# Designing a minibinder against Soj

The target is the bacterial sporulation initiation inhibitor protein Soj.

Target sequence: MPRIAVSSFKGGTAKTSTSLHLGAALAKFHQQKVLLIDFDAQANLTAGLGYDPDAQDSIASVLQGTKDIHEVILPSGIANLDLIPADTYLERVEVRGALAADRYSHERLKQTLNLLQYDTIIIDTPPSLCWLTESALIAADYSLVCVSPEFYSIKGLQRLSEFMQSIADRHSLQVLGVALSFWNPRGKSNQAFLEIIESTFPGKMLQTKVRRDISVSEASIFGKPLFEIAPKSRASEDYISLTKELLTRM

Starting binder: GDEEFVEFLEEALEKADGMDSYEIQEMMKFLRAEYRKRKANNGKISKKLKKAFIKLFAELEEKLQ

All structures and all gains or losses in binding are computed predictions, unconfirmed by measurement.

## R32Q/E34A/K39M/F57M

The binder's Arg32 touches the target's Ala47 and Ile221 and hydrogen-bonds to Ser220. Binder Lys39 rests on target Phe222, and Phe57 on Ser220 and Ile221, while Glu34 has no steady partner. Does R32Q/E34A/K39M/F57M loosen the predicted hold?

Yes, greatly. The variant cannot be placed reliably, and no single change can be blamed.

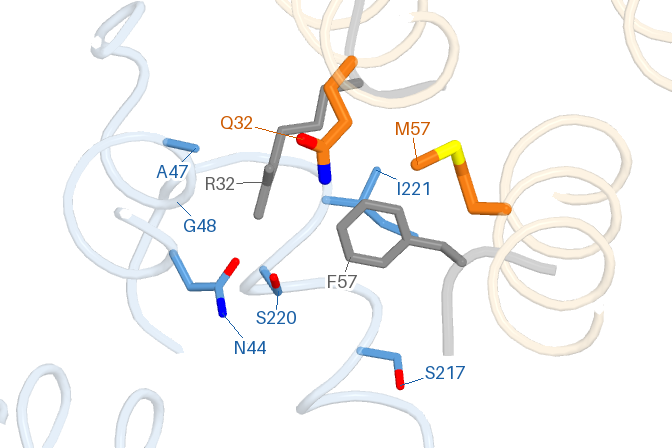
R32Q and F57M near target Ala47, Ser220 and Ile221, with old side chains gray, new ones orange and target residues blue. These views use one predicted model apiece and draw its polar contacts as dashes; the text goes by what most predictions agree on, which may be fewer bonds.

## E61T

Glu61, on the binder's third helix, hydrogen-bonds to target Ser220. Any predicted binding penalty from E61T?

Yes, a penalty, and the binding position becomes uncertain. Threonine can hydrogen-bond but is probably too short here, and it suits a helix less well.

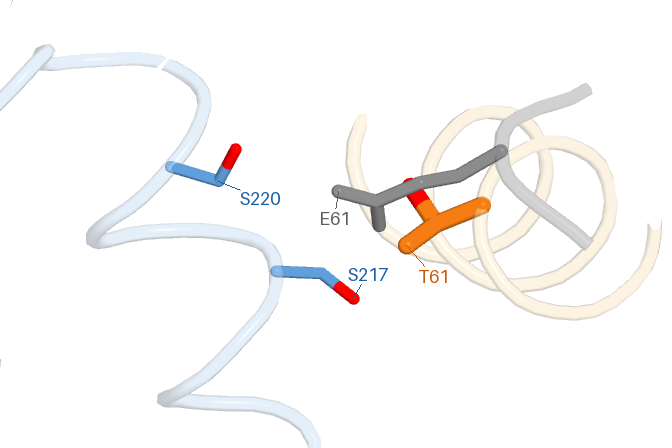
E61T beside target Ser217 and Ser220.

## R36F/F57Q

The binder's Arg36 bonds to the backbone of target Ile221 and Phe222 and leans on Phe222. Binder Phe57 covers Ser220 and Ile221. How does R36F/F57Q fare against the incumbent, the best design so far?

It is predicted to fare far worse, with no dependable placement. Phenylalanine cannot supply arginine's hydrogen bonds, and glutamine is a polar partner for an isoleucine, so either change may contribute.

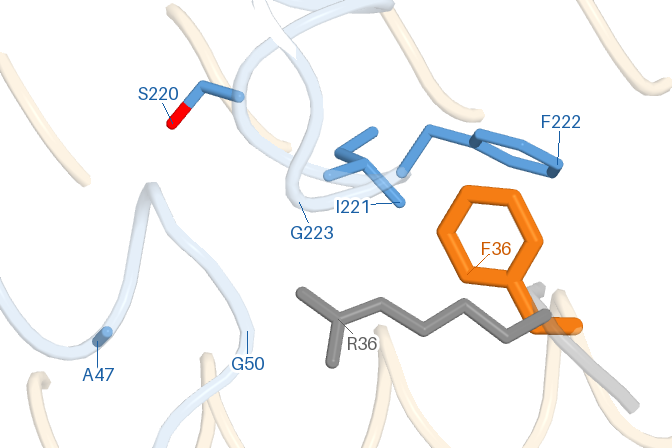
R36F near target Ile221 and Phe222, with the variant laid onto the earlier design's pose.

## F57M

The ring of binder Phe57 lies against target Ser220 and Ile221. What is the verdict on F57M alone?

Detrimental, by prediction, and the docking is uncertain. Methionine is hydrophobic too, but among these neighbours a flexible chain may fill the space less well than a ring.

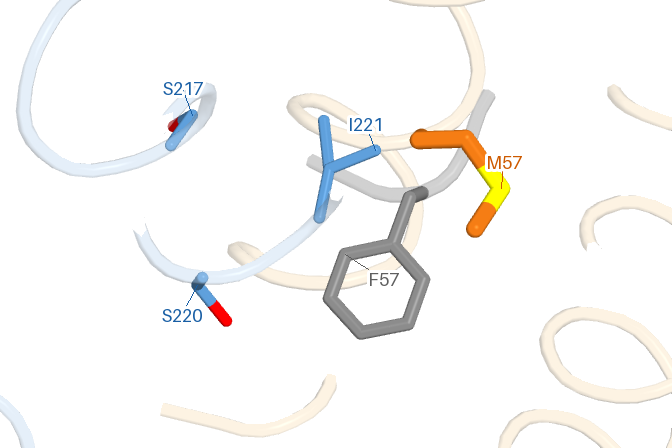
F57M beside target Ser217, Ser220 and Ile221.

## E61Q/E62F

The binder's Glu61 bonds to target Ser220, and its Glu62 touches Phe151. Does E61Q/E62F make a better or a worse binder?

Neither; predicted binding stays comparable, and the incumbent remains. Gln61 bonds to target Ser217, which binder Phe57 now touches too, and Phe62 lies against target Arg212. Losses may offset these gains: binder Lys29 gives up its salt bridge to Asp52, and Tyr35 and Arg36 their bonds to Glu218 and the Phe222 backbone.

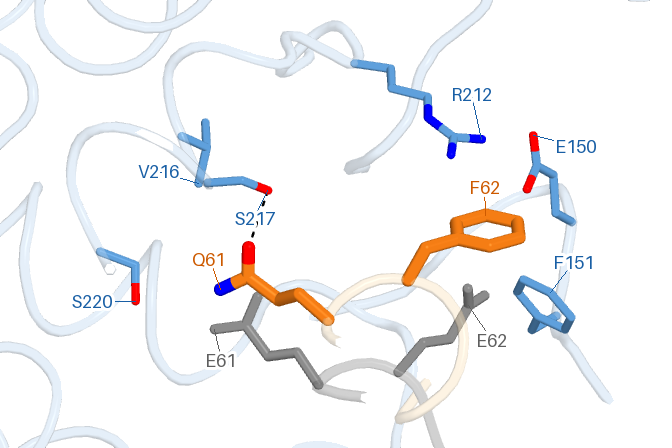
E61Q and E62F near target Phe151, Arg212, Ser217 and Ser220.

## R32I/F57I

Binder Arg32 hydrogen-bonds to target Ser220 and, like binder Phe57, touches Ile221. Does R32I/F57I give the target a stronger partner?

No, a weaker one is predicted, with no clear binding position. Isoleucine's side chain cannot bond to Ser220, which may matter at position 32, though the two changes are not separated.

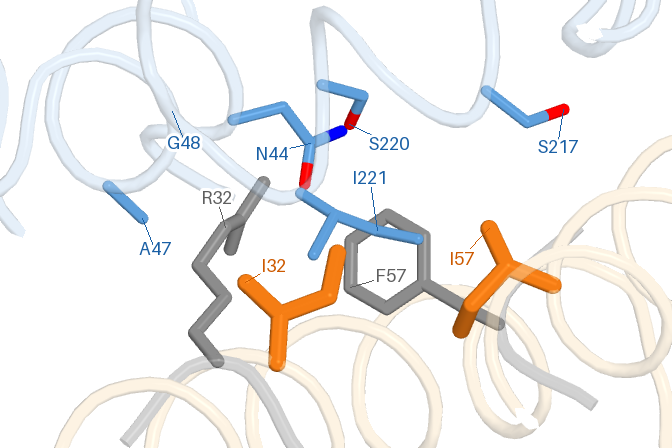
R32I and F57I near target Ala47, Ser220 and Ile221.

## R36G/F57I/E62Q/L64N

The binder's Arg36 and Phe57 meet the target's Ser220 to Phe222 stretch, Glu62 touches Phe151, and Leu64 grazes Gln42 and Asn44. Does R36G/F57I/E62Q/L64N reduce the modelled hold?

Yes, sharply, and no trustworthy complex emerges. Glycine removes a bonding side chain and tends to destabilize helices, but it is only one suspect among these changes.

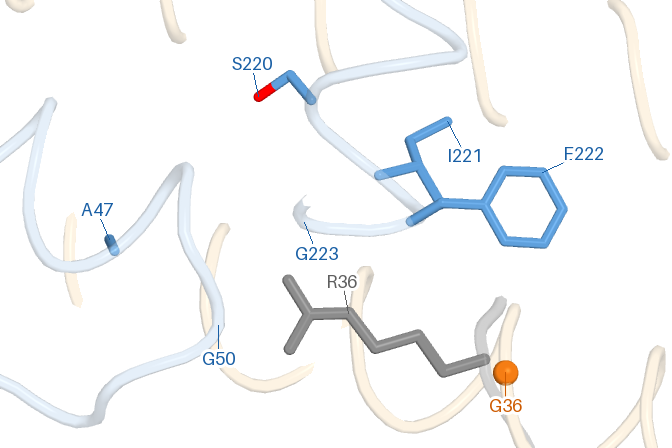
R36G near target Ile221 and Phe222.

## Q25N/K50M

Binder Gln25 hydrogen-bonds to target Gln42, and binder Lys50 forms a salt bridge with Glu218. Does Q25N/K50M carry a binding penalty?

None; it brings a predicted bonus and becomes the incumbent. Asn25 keeps the bond and nestles against Gln42, while Met50 lies on target Phe222. Binder Glu62 reaches Phe182, and Gln65 bonds to Thr13. These gains apparently outweigh the lost salt bridges of binder Lys50 and Lys29, along with Tyr35's bond to Glu218 and Arg36's contact with Phe222. Methionine suits an aromatic neighbour, but the credit belongs to the pair.

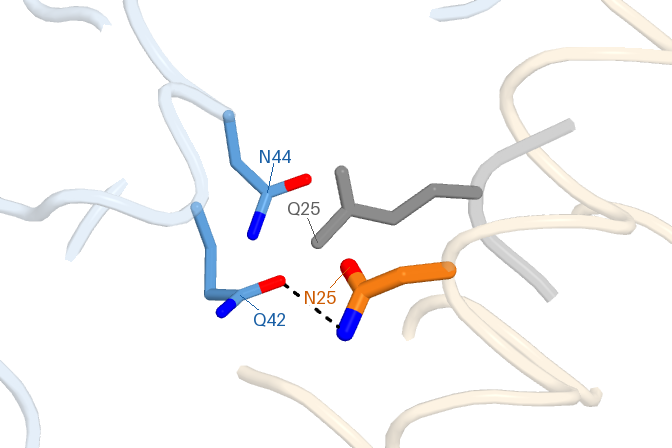
Q25N beside target Gln42 and Asn44.

## R32Q

Binder Arg32 now bonds to the backbone of target Ala47 and to both backbone and side chain of Ser220. How does R32Q compare with the incumbent?

It fares worse in the prediction. Gln32 touches both residues but bonds only to the Ser220 backbone. Binder Asn25 and Gln65 also lose their bonds to target Gln42 and Thr13. In this setting, the shorter side chain may let the whole binder shift.

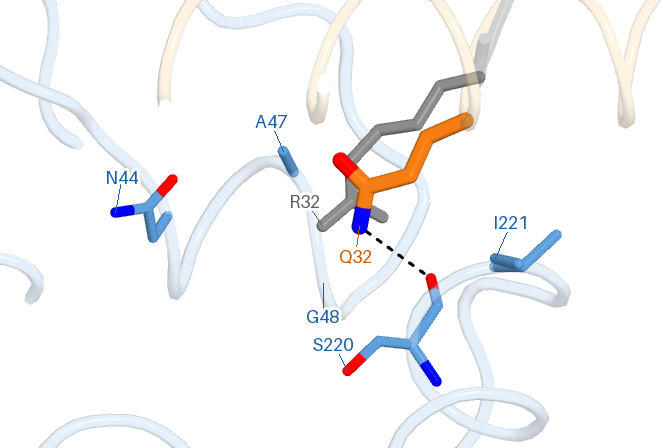
R32Q near target Ala47 and Ser220.

## R32K/Y35R/F53I/F57K

Binder Arg32 bonds to target Ala47 and Ser220. The binder's aromatic Tyr35, Phe53 and Phe57 surround target Ile221, with Tyr35 also on Phe222. Verdict on R32K/Y35R/F53I/F57K?

Strongly detrimental to predicted binding, with no credible placement. A likely cause is putting charged side chains against a hydrophobic patch, though no change is isolated.

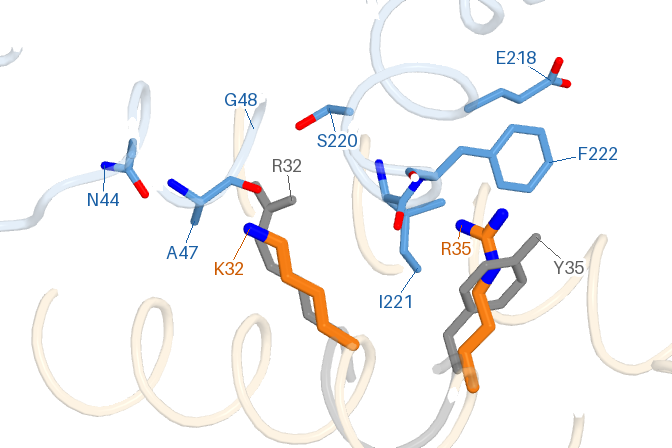
R32K and Y35R near target Ser220, Ile221 and Phe222, with the variant laid onto the earlier design's pose.

## F53M/E62F

Binder Phe53 rests on target Ile221, while binder Glu62 touches Phe182 and forms a salt bridge with Arg212. Is the binder better or worse with F53M/E62F?

Better, as modelled, and both changes carry forward. Met53 only brushes Ile221, and binder Gln65 leaves target Ala14, but Phe62 settles among target Glu150, Phe151, Phe182 and Arg212. A ring plausibly suits these aromatics and arginine's flat charged group. E62F is not tested alone, however, and it brought no net gain alongside E61Q, when it reached only Arg212.

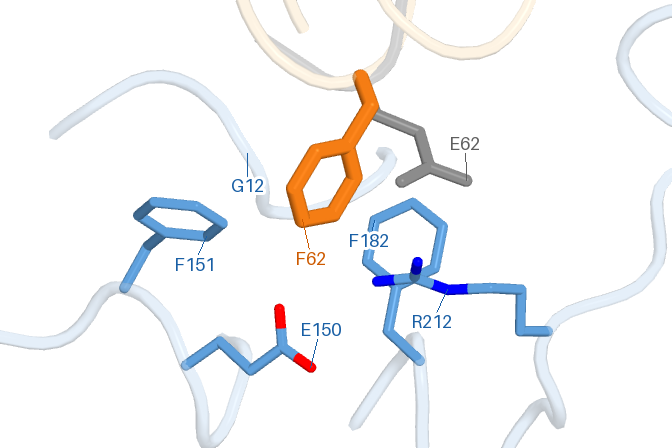
E62F among target Glu150, Phe151, Phe182 and Arg212.

## R32Q/I54V/F57M/E61Q

Binder Arg32 and Glu61 both bond to target Ser220, and Glu61 also to Ser217. Binder Ile54 touches Ile214 and Glu218, and Phe57 covers Ser220 and Ile221. Does R32Q/I54V/F57M/E61Q offer the target a stronger partner?

Yes, a stronger one is predicted, and it becomes the incumbent. Gln32 keeps the Ser220 bonds, Val54 adds target Ile221, and Met57 lies on Ser217 and Ile221. Gln61 holds both serines and bonds through its backbone to target Thr13. Binder Asn25 switches its bond from Gln42 to Asn44, and Lys29 bonds to the Gln42 backbone, while Arg36 loses its bonds to the Ala47 and Ile221 backbones.

R32Q and F57M each did worse alone in earlier designs. Perhaps shrinking several side chains together lets the helices settle closer to the target.

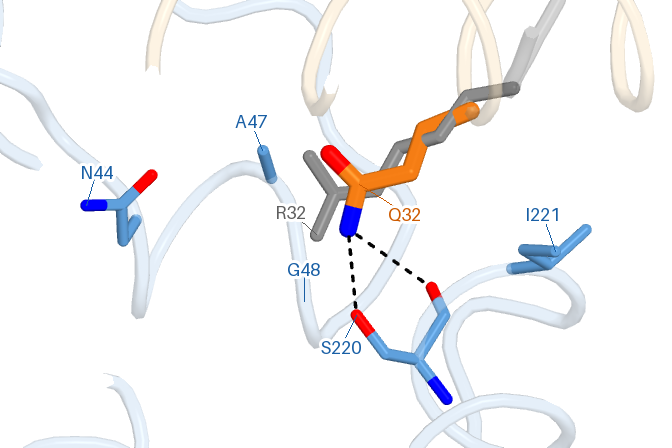
R32Q near target Ala47, Ser220 and Ile221.

## E26Q

Glu26, on the binder's second helix, has no lasting contact with the target. Does E26Q weaken the hold?

No, the predicted hold becomes firmer, and the change is kept. Gln26 has no steady partner either, so contacts do not explain the gain. Removing a negative charge may help indirectly.

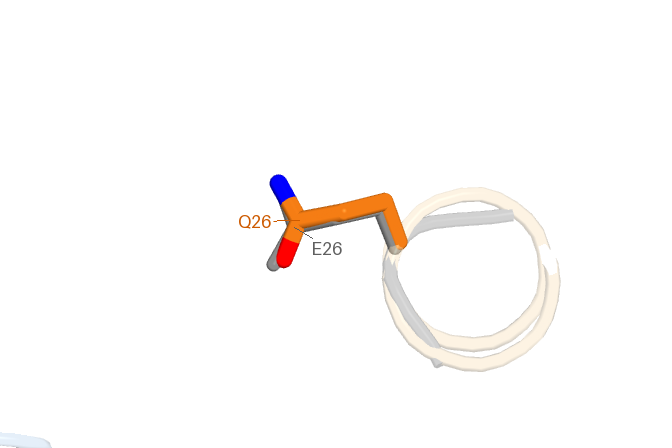
E26Q, with no target residue close enough to be drawn.

## K29R/Q32I

Binder Lys29 bonds to target Asn44 and the Gln42 backbone. Binder Gln32 touches Ala47 and bonds to the Ser220 backbone. Is there a penalty for K29R/Q32I?

Yes, a large predicted one. Arg29 merely grazes target Pro53, and Ile32 keeps only Ala47. Binder Arg36, Met53 and Gln61 also lose their close contact with Asp52, Ile221 and Thr13, respectively. Losing the hydrogen bonds at both changed positions probably unseats the second helix.

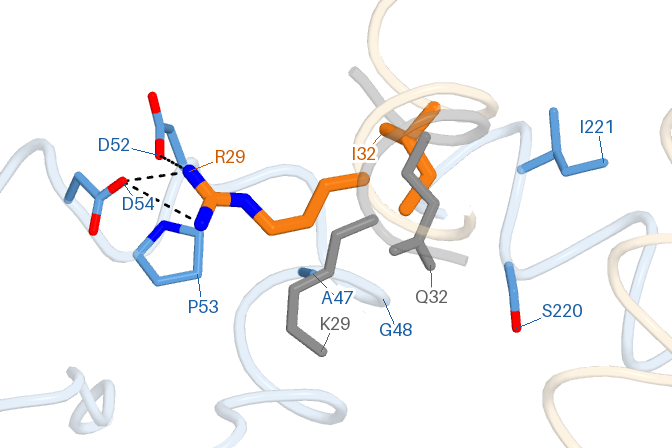
K29R and Q32I near target Ala47, Pro53 and Ser220.

## R36Q/M53H/L64F/Q65H

Binder Arg36 touches target Asp52, and Met53 touches Ile221. At the binder's end, Leu64 makes a backbone bond with target Gly12, while Gln65 bonds to Ser148 and lies on Phe151 and Phe182. How does R36Q/M53H/L64F/Q65H fare?

Far worse by prediction, with no reliable docking. Rings may crowd the target's loops, or histidine may be too polar for Ile221; the trial cannot say which.

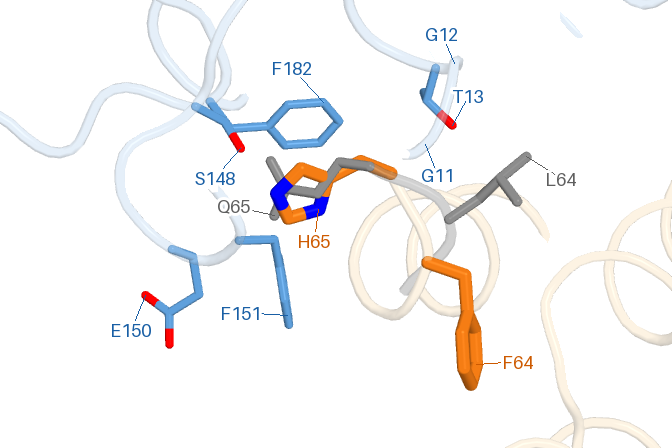
L64F and Q65H near target Gly12, Ser148, Phe151 and Phe182, with the variant laid onto the earlier design's pose.

## L31I/S46Q

Neither binder Leu31, in the second helix, nor Ser46, in a loop, steadily touches the target. What is the verdict on L31I/S46Q?

Neutral in the prediction, so the incumbent stays. Gln46 finds no partner. Ile31 reaches target Ile221 as binder Met53 loses it, which looks like an even trade.

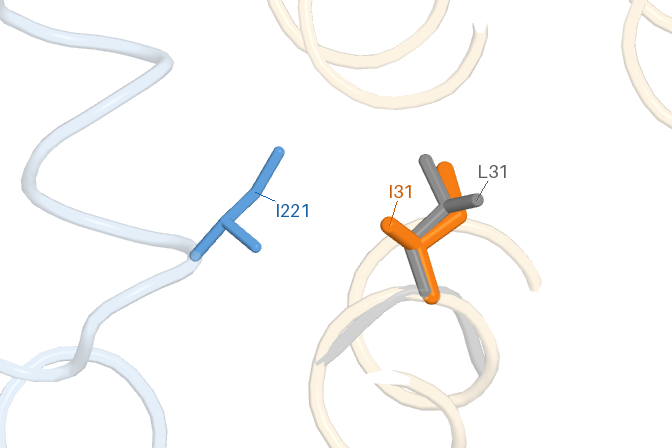
L31I beside target Ile221.

## V6I/L31I

Val6, in the binder's first helix, lacks a steady target contact, as does Leu31. Does V6I/L31I make the binder better or worse?

Neither; predicted binding is comparable, and the changes are not kept. Ile6 makes no lasting contact, Ile31 again replaces Met53 on target Ile221, and binder Gln65 loses its bond to Ser148. The swap apparently adds little.

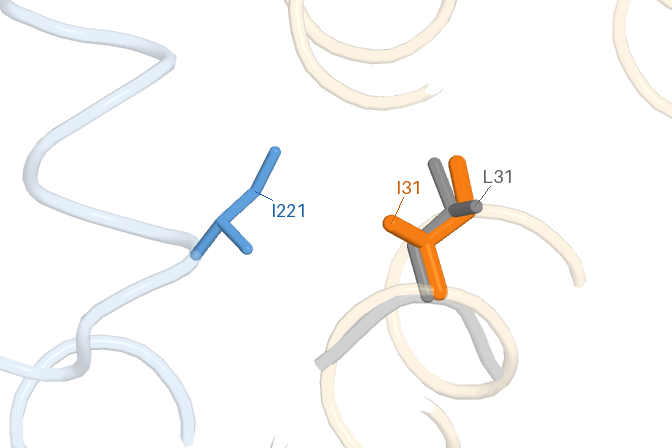
L31I next to target Ile221.

## What Soj wants from a binder

The best design carries Q25N/E26Q/R32Q/K50M/F53M/I54V/F57M/E61Q/E62F. It is predicted to bind far better than the start, and its interface is modelled with confidence.

Final binder: GDEEFVEFLEEALEKADGMDSYEINQMMKFLQAEYRKRKANNGKISKKLMKAMVKLMAELQFKLQ

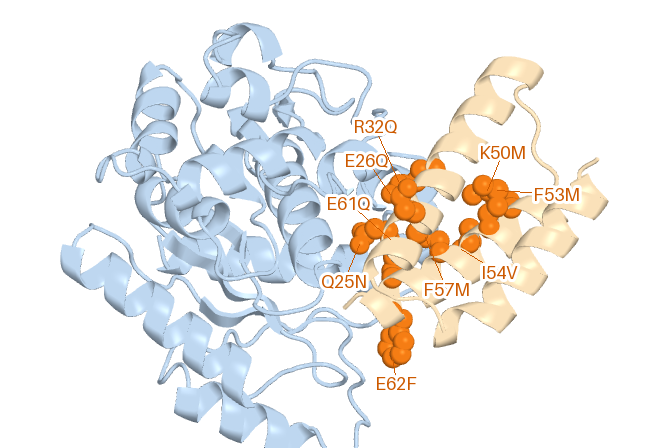
The whole final complex, with the target pale blue, the binder pale orange and side chains that differ from the start as orange spheres.

The predictions favor hydrophobic cover for the target's Ile214, Ile221 and Phe222, supplied by binder Tyr35, Met50, Met53, Val54, Met57 and Ala58. They also favor an aromatic ring at binder position 62, among target Phe151, Phe182 and Arg212.

Around these patches they favor hydrogen-bonding side chains of suitable reach: binder Asn25 and Lys29 for target Gln42 and Asn44, Gln32 for Ser220, Gln61 for Ser217 and Ser220, and Gln65 for Ser148. The binder's backbone at 61 and 64 bonds to target Thr13 and Gly12. Glutamine is preferred to glutamate at binder position 26, despite making no steady contact.

The predictions disfavor threonine at binder position 61. They also disfavor combinations that put isoleucine at 32, replace Arg36, or bring charges against target Ile221, although those changes are never tested singly. The starting salt bridges appear dispensable. Gln32 and Met57 are favored only in company with Val54 and Gln61, so neighbouring changes are best judged together.